# Tuning a helical minibinder against a Streptomyces immunity protein

The starting design is an 80-residue helical minibinder that sits against an Immunity protein 35 domain-containing protein from Streptomyces. All structures and outcomes here come from prediction, and none has been tested experimentally.

Target sequence: MLDRKEAQELAARYLDEQSRSWPSNDVRLILESCFIDGDRFIGPFNTIRFLDHDDEMERIAGNYPVCVDLKTGECGFITRAEADDFMDRGLF

Starting binder: MSIEEKYSDIIEKLRKKIKKLFKEGKLNKETAKEIYEEVEEEVGGDEKILNVVIQSLLNSLDPEEKREFIKLLNEAFPFV

In silico complex, binder last:
Amino acid sequence: MLDRKEAQELAARYLDEQSRSWPSNDVRLILESCFIDGDRFIGPFNTIRFLDHDDEMERIAGNYPVCVDLKTGECGFITRAEADDFMDRGLF
Amino acid sequence: MSIEEKYSDIIEKLRKKIKKLFKEGKLNKETAKEIYEEVEEEVGGDEKILNVVIQSLLNSLDPEEKREFIKLLNEAFPFV
């Protein structure tokens, strides 16, 4: 089973790979907002311009966090239903 | 064909809707959420496509509309 550090590295790599084709592609994980829920690492992200330079005009919105399966290392994004569940449980 | 080109019709429709709502003082958390959900329905819930389309919509807005829409979306979906 992956530990948090291993999952975070996979999530960061996956985000870099996926974001290459995005209109707002200079993005990173929000490390202080990452968490583990059960067997999944959840990694919220935004643009470096917003996170590190306070550029509110470059902030992206409605972007579902990265998720990593801790048993398999499989990466993806959470669904709307999962995001709603996390919001209902106060994890966001 | 890029995702932006494939979804250009809904992007343009919603750009105009945001402009109208903003001008009328009716762009708020509820109307912003409805706009987001309209995109979500159009892309069939595909999270990757949704992200690109929302980014493209944001980039199509005048600065003052974009600033307000970003704020409202983050209030409606506070997962970042």

The binder's helix 2 faces target Gly62, Tyr64 and Arg80. Helix 3 runs from target Tyr64 and Phe77 toward Trp22, Pro23 and Ser24, while helix 4 lies along the target stretch from Met57 to Ala61. In the closing loop, binder Phe79 settles among target Tyr64, Pro65, Ala83, Met87 and Phe92.

Each step mutates the parent, meaning the best binder so far, and is judged against it.

## 1. L73I

Binder Leu73, in helix 4, rests against target Ala61. Introduce L73I and you get essentially no shift in predicted binding, so the parent stays. Isoleucine keeps the contact, suggesting that either aliphatic shape serves here.

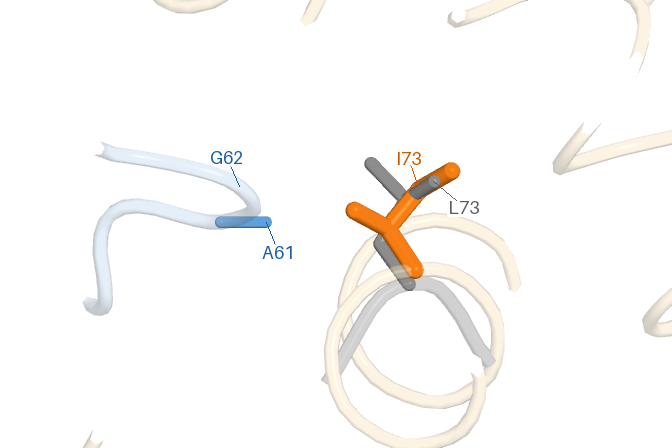
L73I beside target Ala61 and Gly62, with the old side chain gray, the new one orange and target residues blue. These views use one predicted model apiece and draw its polar contacts as dashes; the description keeps to bonds found in a majority of the models.

## 2. Y36F, E47T and P63M

Binder Tyr36 hydrogen-bonds to target Tyr64 and the Gly62 backbone, Glu47 lies against target Tyr64, Ile78 and Thr79, and Pro63 grazes target Met57. This variant is predicted to bind about as well as the parent, which stays.

Phe36 loses the hydrogen bonds but still touches both partners. Thr47 hydrogen-bonds to the target's Ile78 backbone, and Met63 leans on Met57. Gains and losses may cancel.

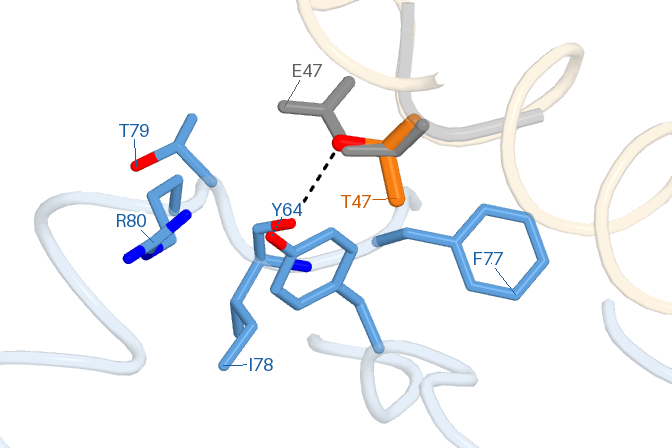
E47T with target Tyr64, Phe77, Ile78, Thr79 and Arg80.

## 3. K33E, L73F and N74S

Binder Lys33 sits near the like-charged target Arg80, Leu73 touches target Ala61, and Asn74 touches target Arg59 and Ala61. In this model, the mutations appear to leave the binder worse at binding, and they are dropped.

Glu33 finds no steady partner, Phe73 stays on Ala61, and Ser74 hydrogen-bonds to Arg59. Binder Glu37 loses its salt bridge to target Arg80, which may contribute, but no single mutation can be blamed.

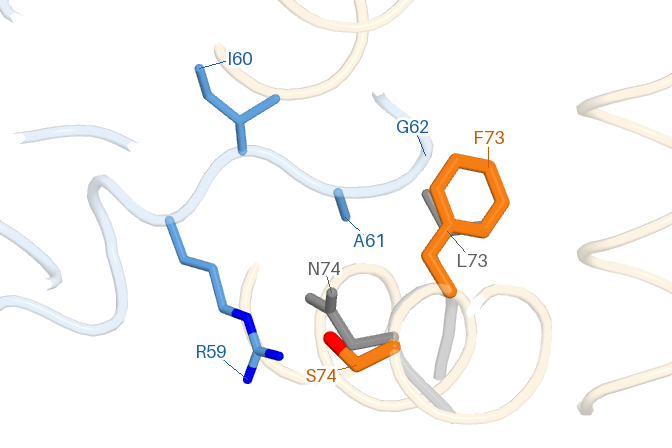
N74S and L73F along target Arg59, Ile60, Ala61 and Gly62.

## 4. E47L

Binder Glu47, in helix 3, contacts target Tyr64, Ile78 and Thr79. Set against the parent, E47L underperforms in prediction and is discarded.

Leucine touches target Tyr64 and Phe77 but leaves Ile78 and Thr79. It cannot offer a side-chain hydrogen bond as threonine can, so perhaps this spot suits a polar group that reaches toward Ile78.

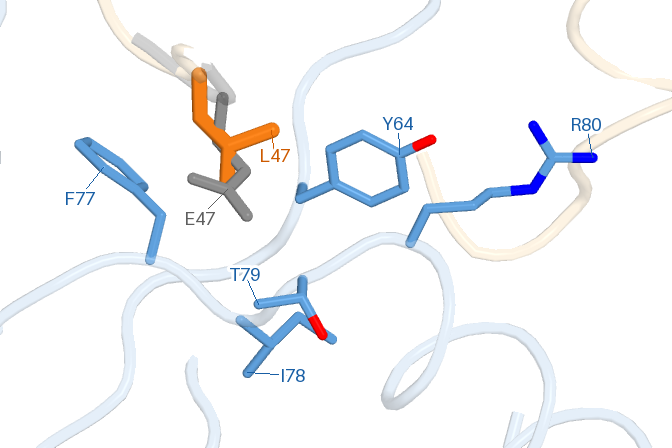
E47L with target Tyr64, Phe77, Ile78, Thr79 and Arg80.

## 5. E37D, K66L and I70A

Binder Glu37 forms a salt bridge with target Arg80. Lys66 touches target Met57 and hydrogen-bonds to its backbone, while Ile70 covers target Met57 and Arg59. Apply these mutations and predicted binding falls sharply, so the parent stands.

Asp37 keeps the bridge, Leu66 touches Met57 without the hydrogen bond, and Ala70 only brushes target Ala61. Lost packing under helix 4 is a plausible cause, though it is not isolated.

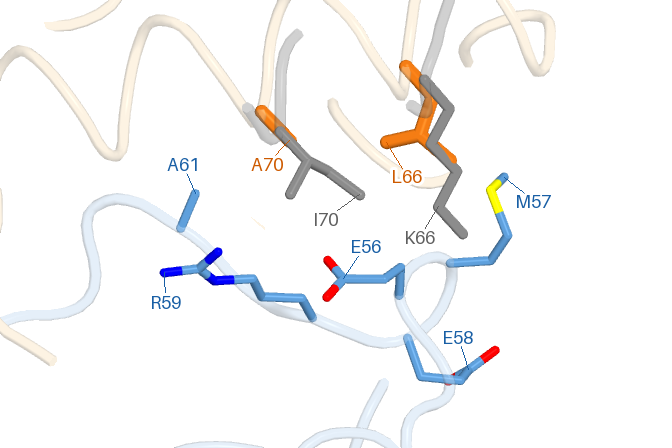
I70A and K66L beside target Glu56, Met57, Glu58, Arg59 and Ala61.

## 6. P63A

Binder Pro63, in helix 4, only skims target Met57. Computationally, the P63A binder binds comparably to the parent, which is retained. Alanine's contact is just as light, suggesting that little depends on the proline ring.

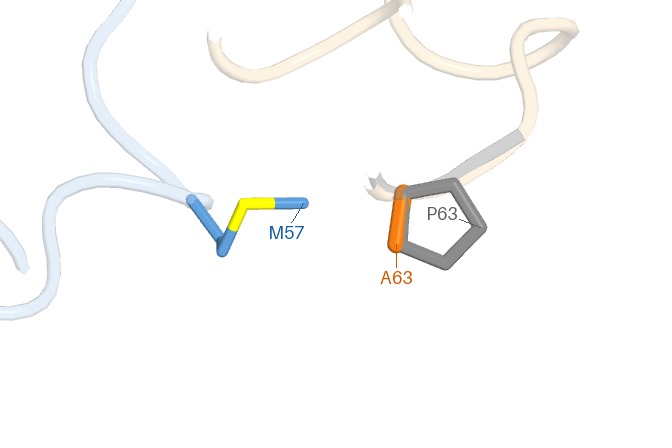
P63A next to target Met57.

## 7. E47D, L73S and F77L

Binder Glu47 meets target Tyr64, Ile78 and Thr79, and Leu73 meets target Ala61. The binder's loop residue Phe77 brushes target Arg80 and Met87. Introduce these mutations and you get a decline in predicted binding, so none is kept.

Asp47 reaches only the target's Phe77, while Ser73 and Leu77 make faint contact. Binder Tyr36 also shifts its hydrogen bonding to the target's Ala61 backbone. Shrinking these side chains together probably loosens the fit.

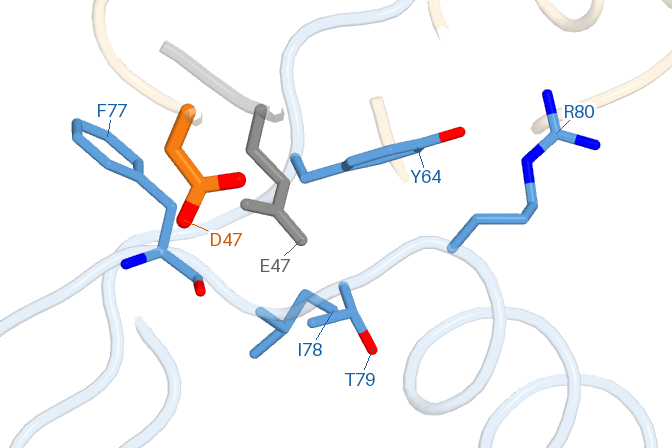
E47D with target Tyr64, Phe77, Ile78, Thr79 and Arg80.

## 8. L50F, N59D and P78I

Binder Leu50 rests on target Tyr64, Asn59 grazes target Pro23 and Ser24, and Pro78 sits against target Met87. This variant shows a large loss of predicted affinity and is set aside.

Phe50 stays on Tyr64, Asp59 hydrogen-bonds to Ser24, and Ile78 makes only glancing contact with target Met87 and Phe92. Removing proline may relax the loop, or the bulkier Phe50 may shift helix 3; this step cannot separate them.

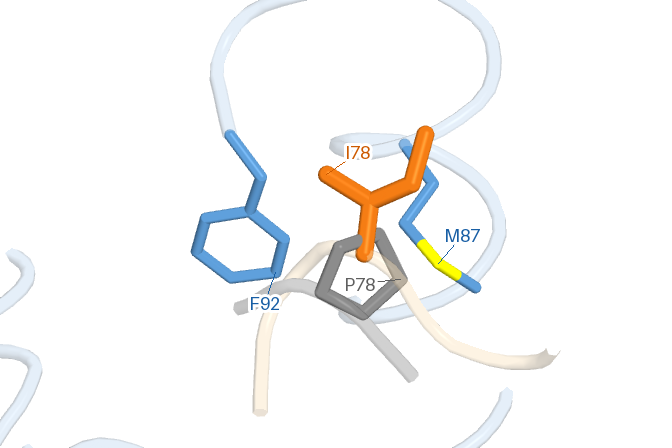
P78I near target Met87 and Phe92.

## 9. Y36K

Binder Tyr36, in helix 2, hydrogen-bonds to target Tyr64 and the Gly62 backbone. In this model, Y36K appears to leave binding much the same, and the parent stays.

Lysine preserves both hydrogen bonds and lies against both residues. With phenylalanine also tolerated in step 2, reaching this surface may matter more than the particular chemistry.

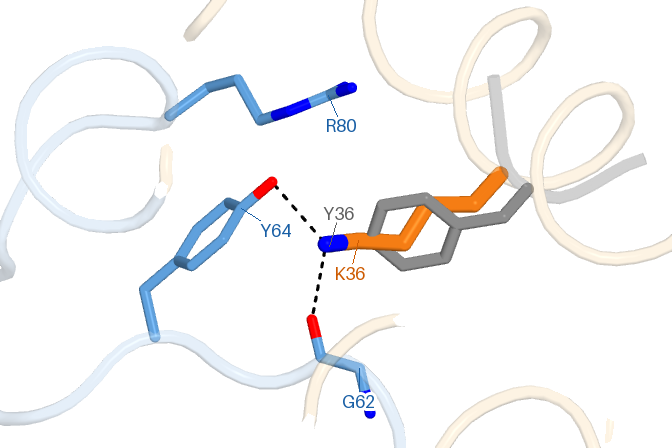
Y36K with target Gly62, Tyr64 and Arg80.

## 10. F77V

The binder's Phe77 has only light contact with target Arg80 and Met87. F77V falls short of the parent in prediction and is dropped.

Valine leaves both and just reaches target Gly62. So little contact is lost that the ring may have another job, perhaps supporting the binder's own loop.

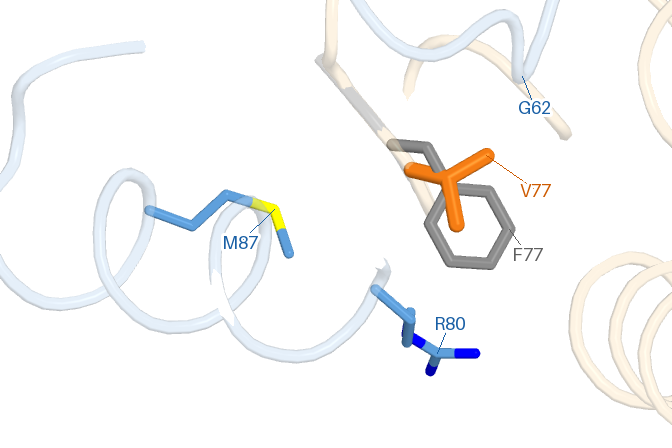
F77V with target Gly62, Arg80 and Met87.

## 11. E47D, V52L and F79Y

Binder Glu47 touches target Tyr64, Ile78 and Thr79, Val52 touches target Trp22 and Pro23, and Phe79 fills the hollow around target Pro65. If these mutations are applied, binding is expected to go down, so the parent remains.

Asp47 again reaches only target Phe77, and Leu52 slides toward target Ser21. Tyr79 hydrogen-bonds to target Asp84 but leaves Gly62 and Asn63. The new bond apparently fails to offset the combined losses.

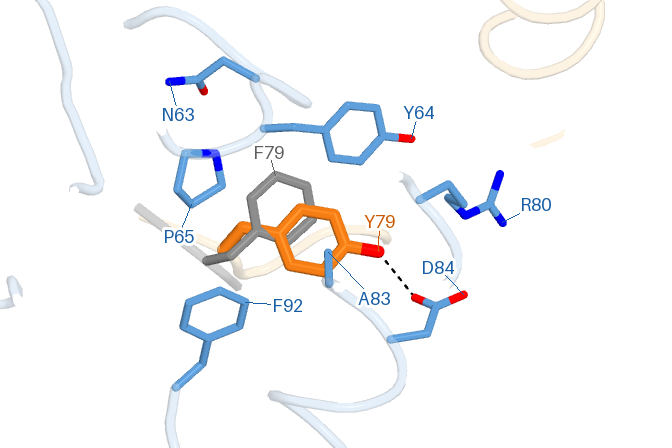
F79Y among target Asn63, Tyr64, Pro65, Arg80, Ala83, Asp84 and Phe92.

## 12. Q55Y

Binder Gln55, in helix 3, contacts target Pro23, Ser24 and Ile60 and hydrogen-bonds to the Ser24 backbone. Computationally, the Q55Y binder compares very unfavorably with the parent and is discarded.

Tyrosine touches target Trp22, Pro23 and Ile60 but gives up Ser24. A backbone group needs a precisely placed partner, which glutamine's amide seems to supply and the ring does not.

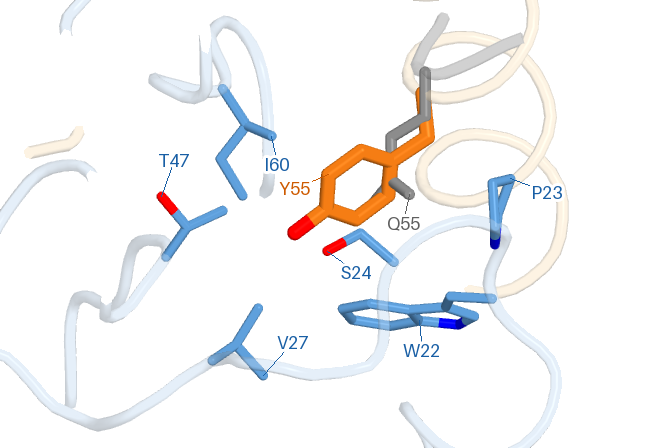
Q55Y among target Trp22, Pro23, Ser24, Val27, Thr47 and Ile60.

## 13. F77W

The binder's Phe77 skims target Arg80 and Met87. Introduce F77W and you get weaker predicted binding, leaving the parent in place.

Tryptophan presses more fully against both, so these contacts do not explain the decline. Since valine also fares worse, phenylalanine may simply be the size that fits the loop.

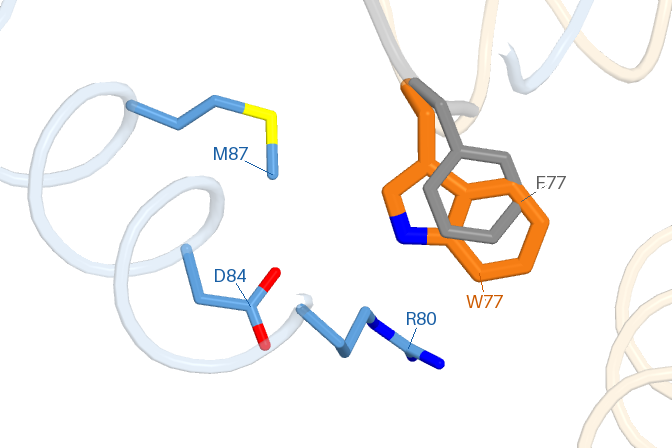
F77W beside target Arg80, Asp84 and Met87.

## 14. K48N

Binder Lys48, in helix 3, hydrogen-bonds to target Tyr14 and Gln18 and lies against target Phe77. The K48N variant gains predicted affinity and becomes the parent.

Asparagine hydrogen-bonds to target Gln18 and Trp22, and binder Glu47 now touches target Phe77. Lysine's bond to Gln18 vanishes in many earlier variants, so a short amide may hold this site more steadily.

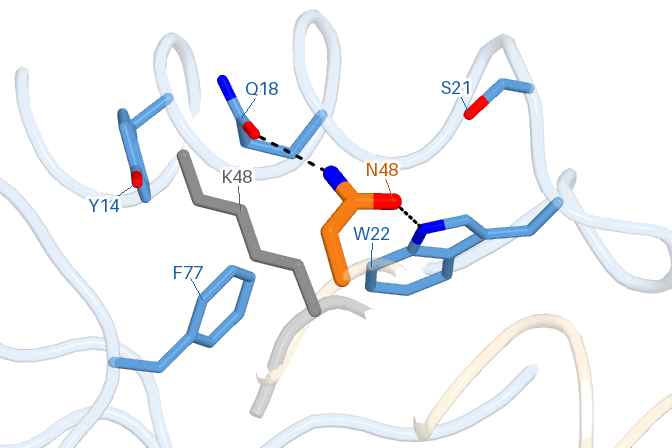
K48N with target Tyr14, Gln18, Ser21, Trp22 and Phe77.

## 15. I70V

Binder Ile70, in helix 4, spans target Met57 and Arg59. In this model, I70V appears to make the binder better at binding, and it is carried forward with K48N.

Valine keeps Arg59 and releases Met57, so added contact is not the explanation. It may let the helix sit more comfortably while retaining packing that alanine lacks.

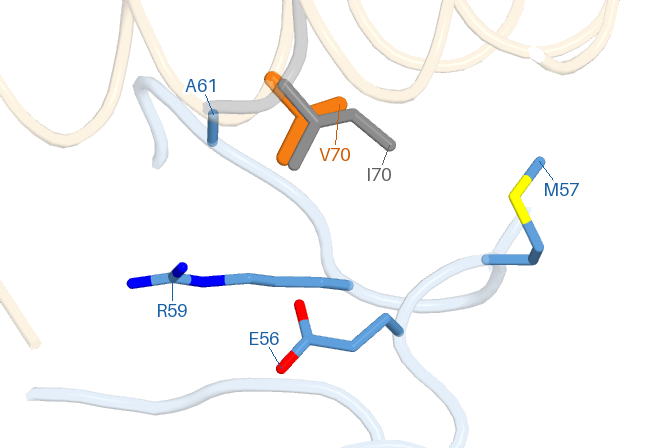
I70V with target Glu56, Met57, Arg59 and Ala61.

## 16. E37D, N59K and K66F

Binder Glu37 pairs with target Arg80, Asn59 brushes target Pro23 and Ser24, and Lys66 touches target Met57 and bonds to its backbone. This set outperforms the parent in prediction, and all its mutations are kept.

Asp37 retains the salt bridge. Lys59 lies along Pro23 and Ser24 and adds a bridge to target Glu58, while Phe66 rests on Met57, a natural partner for an aromatic ring. The new charge pair may help, but the credit belongs to the set. E37D's presence also suggests that step 5's trouble lies elsewhere.

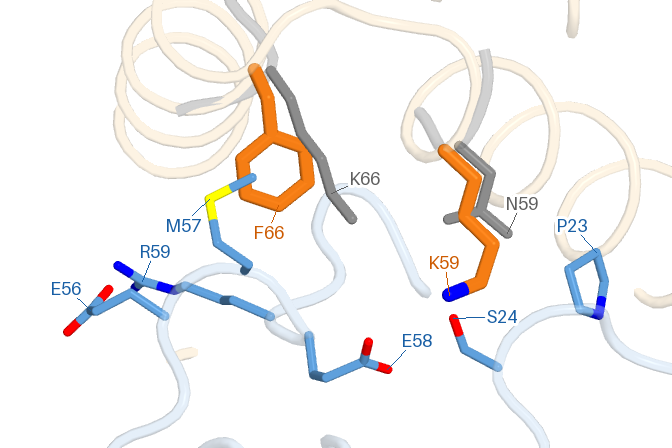
N59K and K66F near target Pro23, Ser24, Met57 and Glu58.

## 17. Q55K

Binder Gln55 now contacts target Trp22, Pro23, Ser24 and Ile60, still bonding to the Ser24 backbone. Apply Q55K and predicted binding drops steeply, so the parent stands.

Lysine turns to target Glu58, forming a salt bridge and a backbone hydrogen bond, and abandons Trp22 and Ser24. Binder Asn48 also loses its bond to Trp22. As with tyrosine, new contacts seem unable to replace the Ser24 anchor.

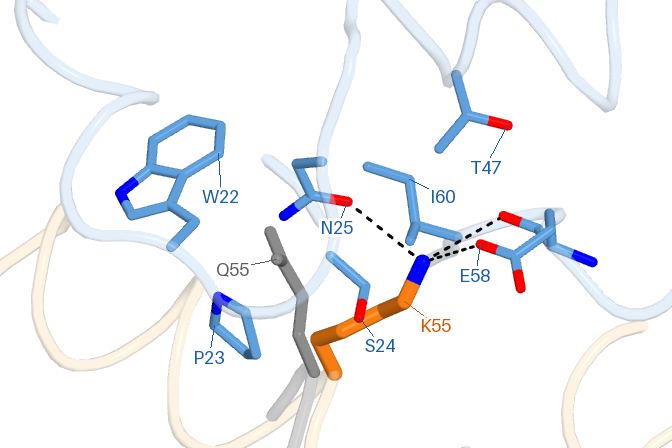
Q55K with target Trp22, Pro23, Ser24, Glu58 and Ile60.

## 18. Q55K, F66V and P78E

Binder Gln55 holds the target's Ser24 backbone, Phe66 rests on target Met57, and Pro78 meets target Met87. Computationally, this variant binds far less favorably than the parent and is dropped.

The model cannot place it reliably, so its contacts are unknown. Q55K alone costs a great deal, which leaves the other mutations' effects uncertain.

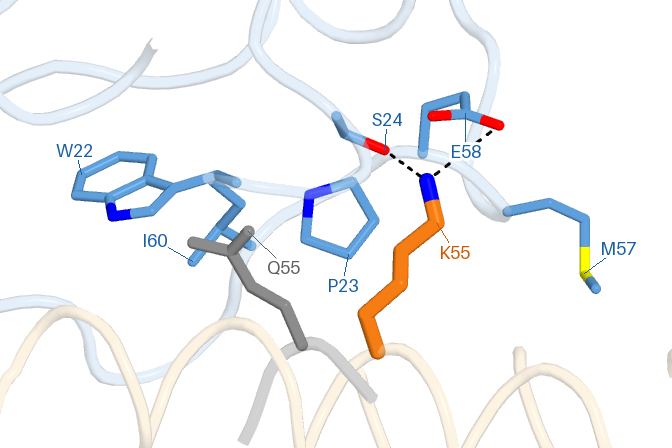
Q55K with target Trp22, Pro23, Ser24, Met57, Glu58 and Ile60.

## 19. V70E

Binder Val70 sits against target Arg59. Introduce V70E and you get a decline in predicted binding, so valine stays.

Glutamate forms a salt bridge with Arg59, but binder Leu58 leaves target Ile60 and binder Arg67 leaves target Met57. The charge pair may not repay the cost of shielding a carboxylate from water and shifting its neighbors.

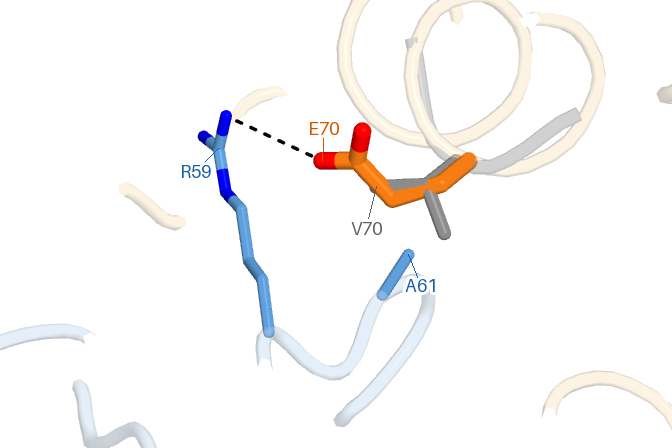
V70E beside target Arg59 and Ala61.

## What the target wants

The best design comes from step 16 and carries E37D, K48N, N59K, K66F and I70V. It is predicted to bind far better than the start, with a confidently modelled interface.

Final binder: MSIEEKYSDIIEKLRKKIKKLFKEGKLNKETAKEIYDEVEEEVGGDENILNVVIQSLLKSLDPEEFREFVKLLNEAFPFV

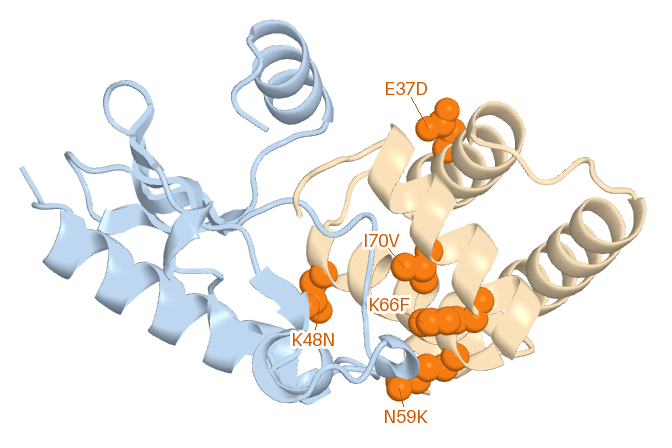
The final complex, with the target pale blue, the binder pale orange and side chains that differ from the start as orange spheres.

On the binder's helix 3, the predictions favor glutamine at 55 for the target's Ser24 backbone and asparagine at 48 for target Trp22. On helix 4 they favor a compact hydrophobic side chain at 70, with valine best among those tried. Lysine at 59 near target Glu58 and phenylalanine at 66 on target Met57 are supported as part of a set.

Binder Asp37 and Glu40 supply negative charge for target Arg80, while Glu47 and Leu50 cover target Tyr64. In the binder's loop, the predictions favor keeping Phe77, along with Pro78 and the deeply seated Phe79, though those last two are only changed in combinations. Binder positions 36 and 63 look tolerant, and 73 accepts leucine or isoleucine.

The modelled results argue against tyrosine or lysine at binder position 55, leucine at 47, glutamate at 70, and valine or tryptophan at 77. An added salt bridge or larger side chain can still lower predicted binding, and this target seems to prefer side chains that fit without disturbing the contacts around them.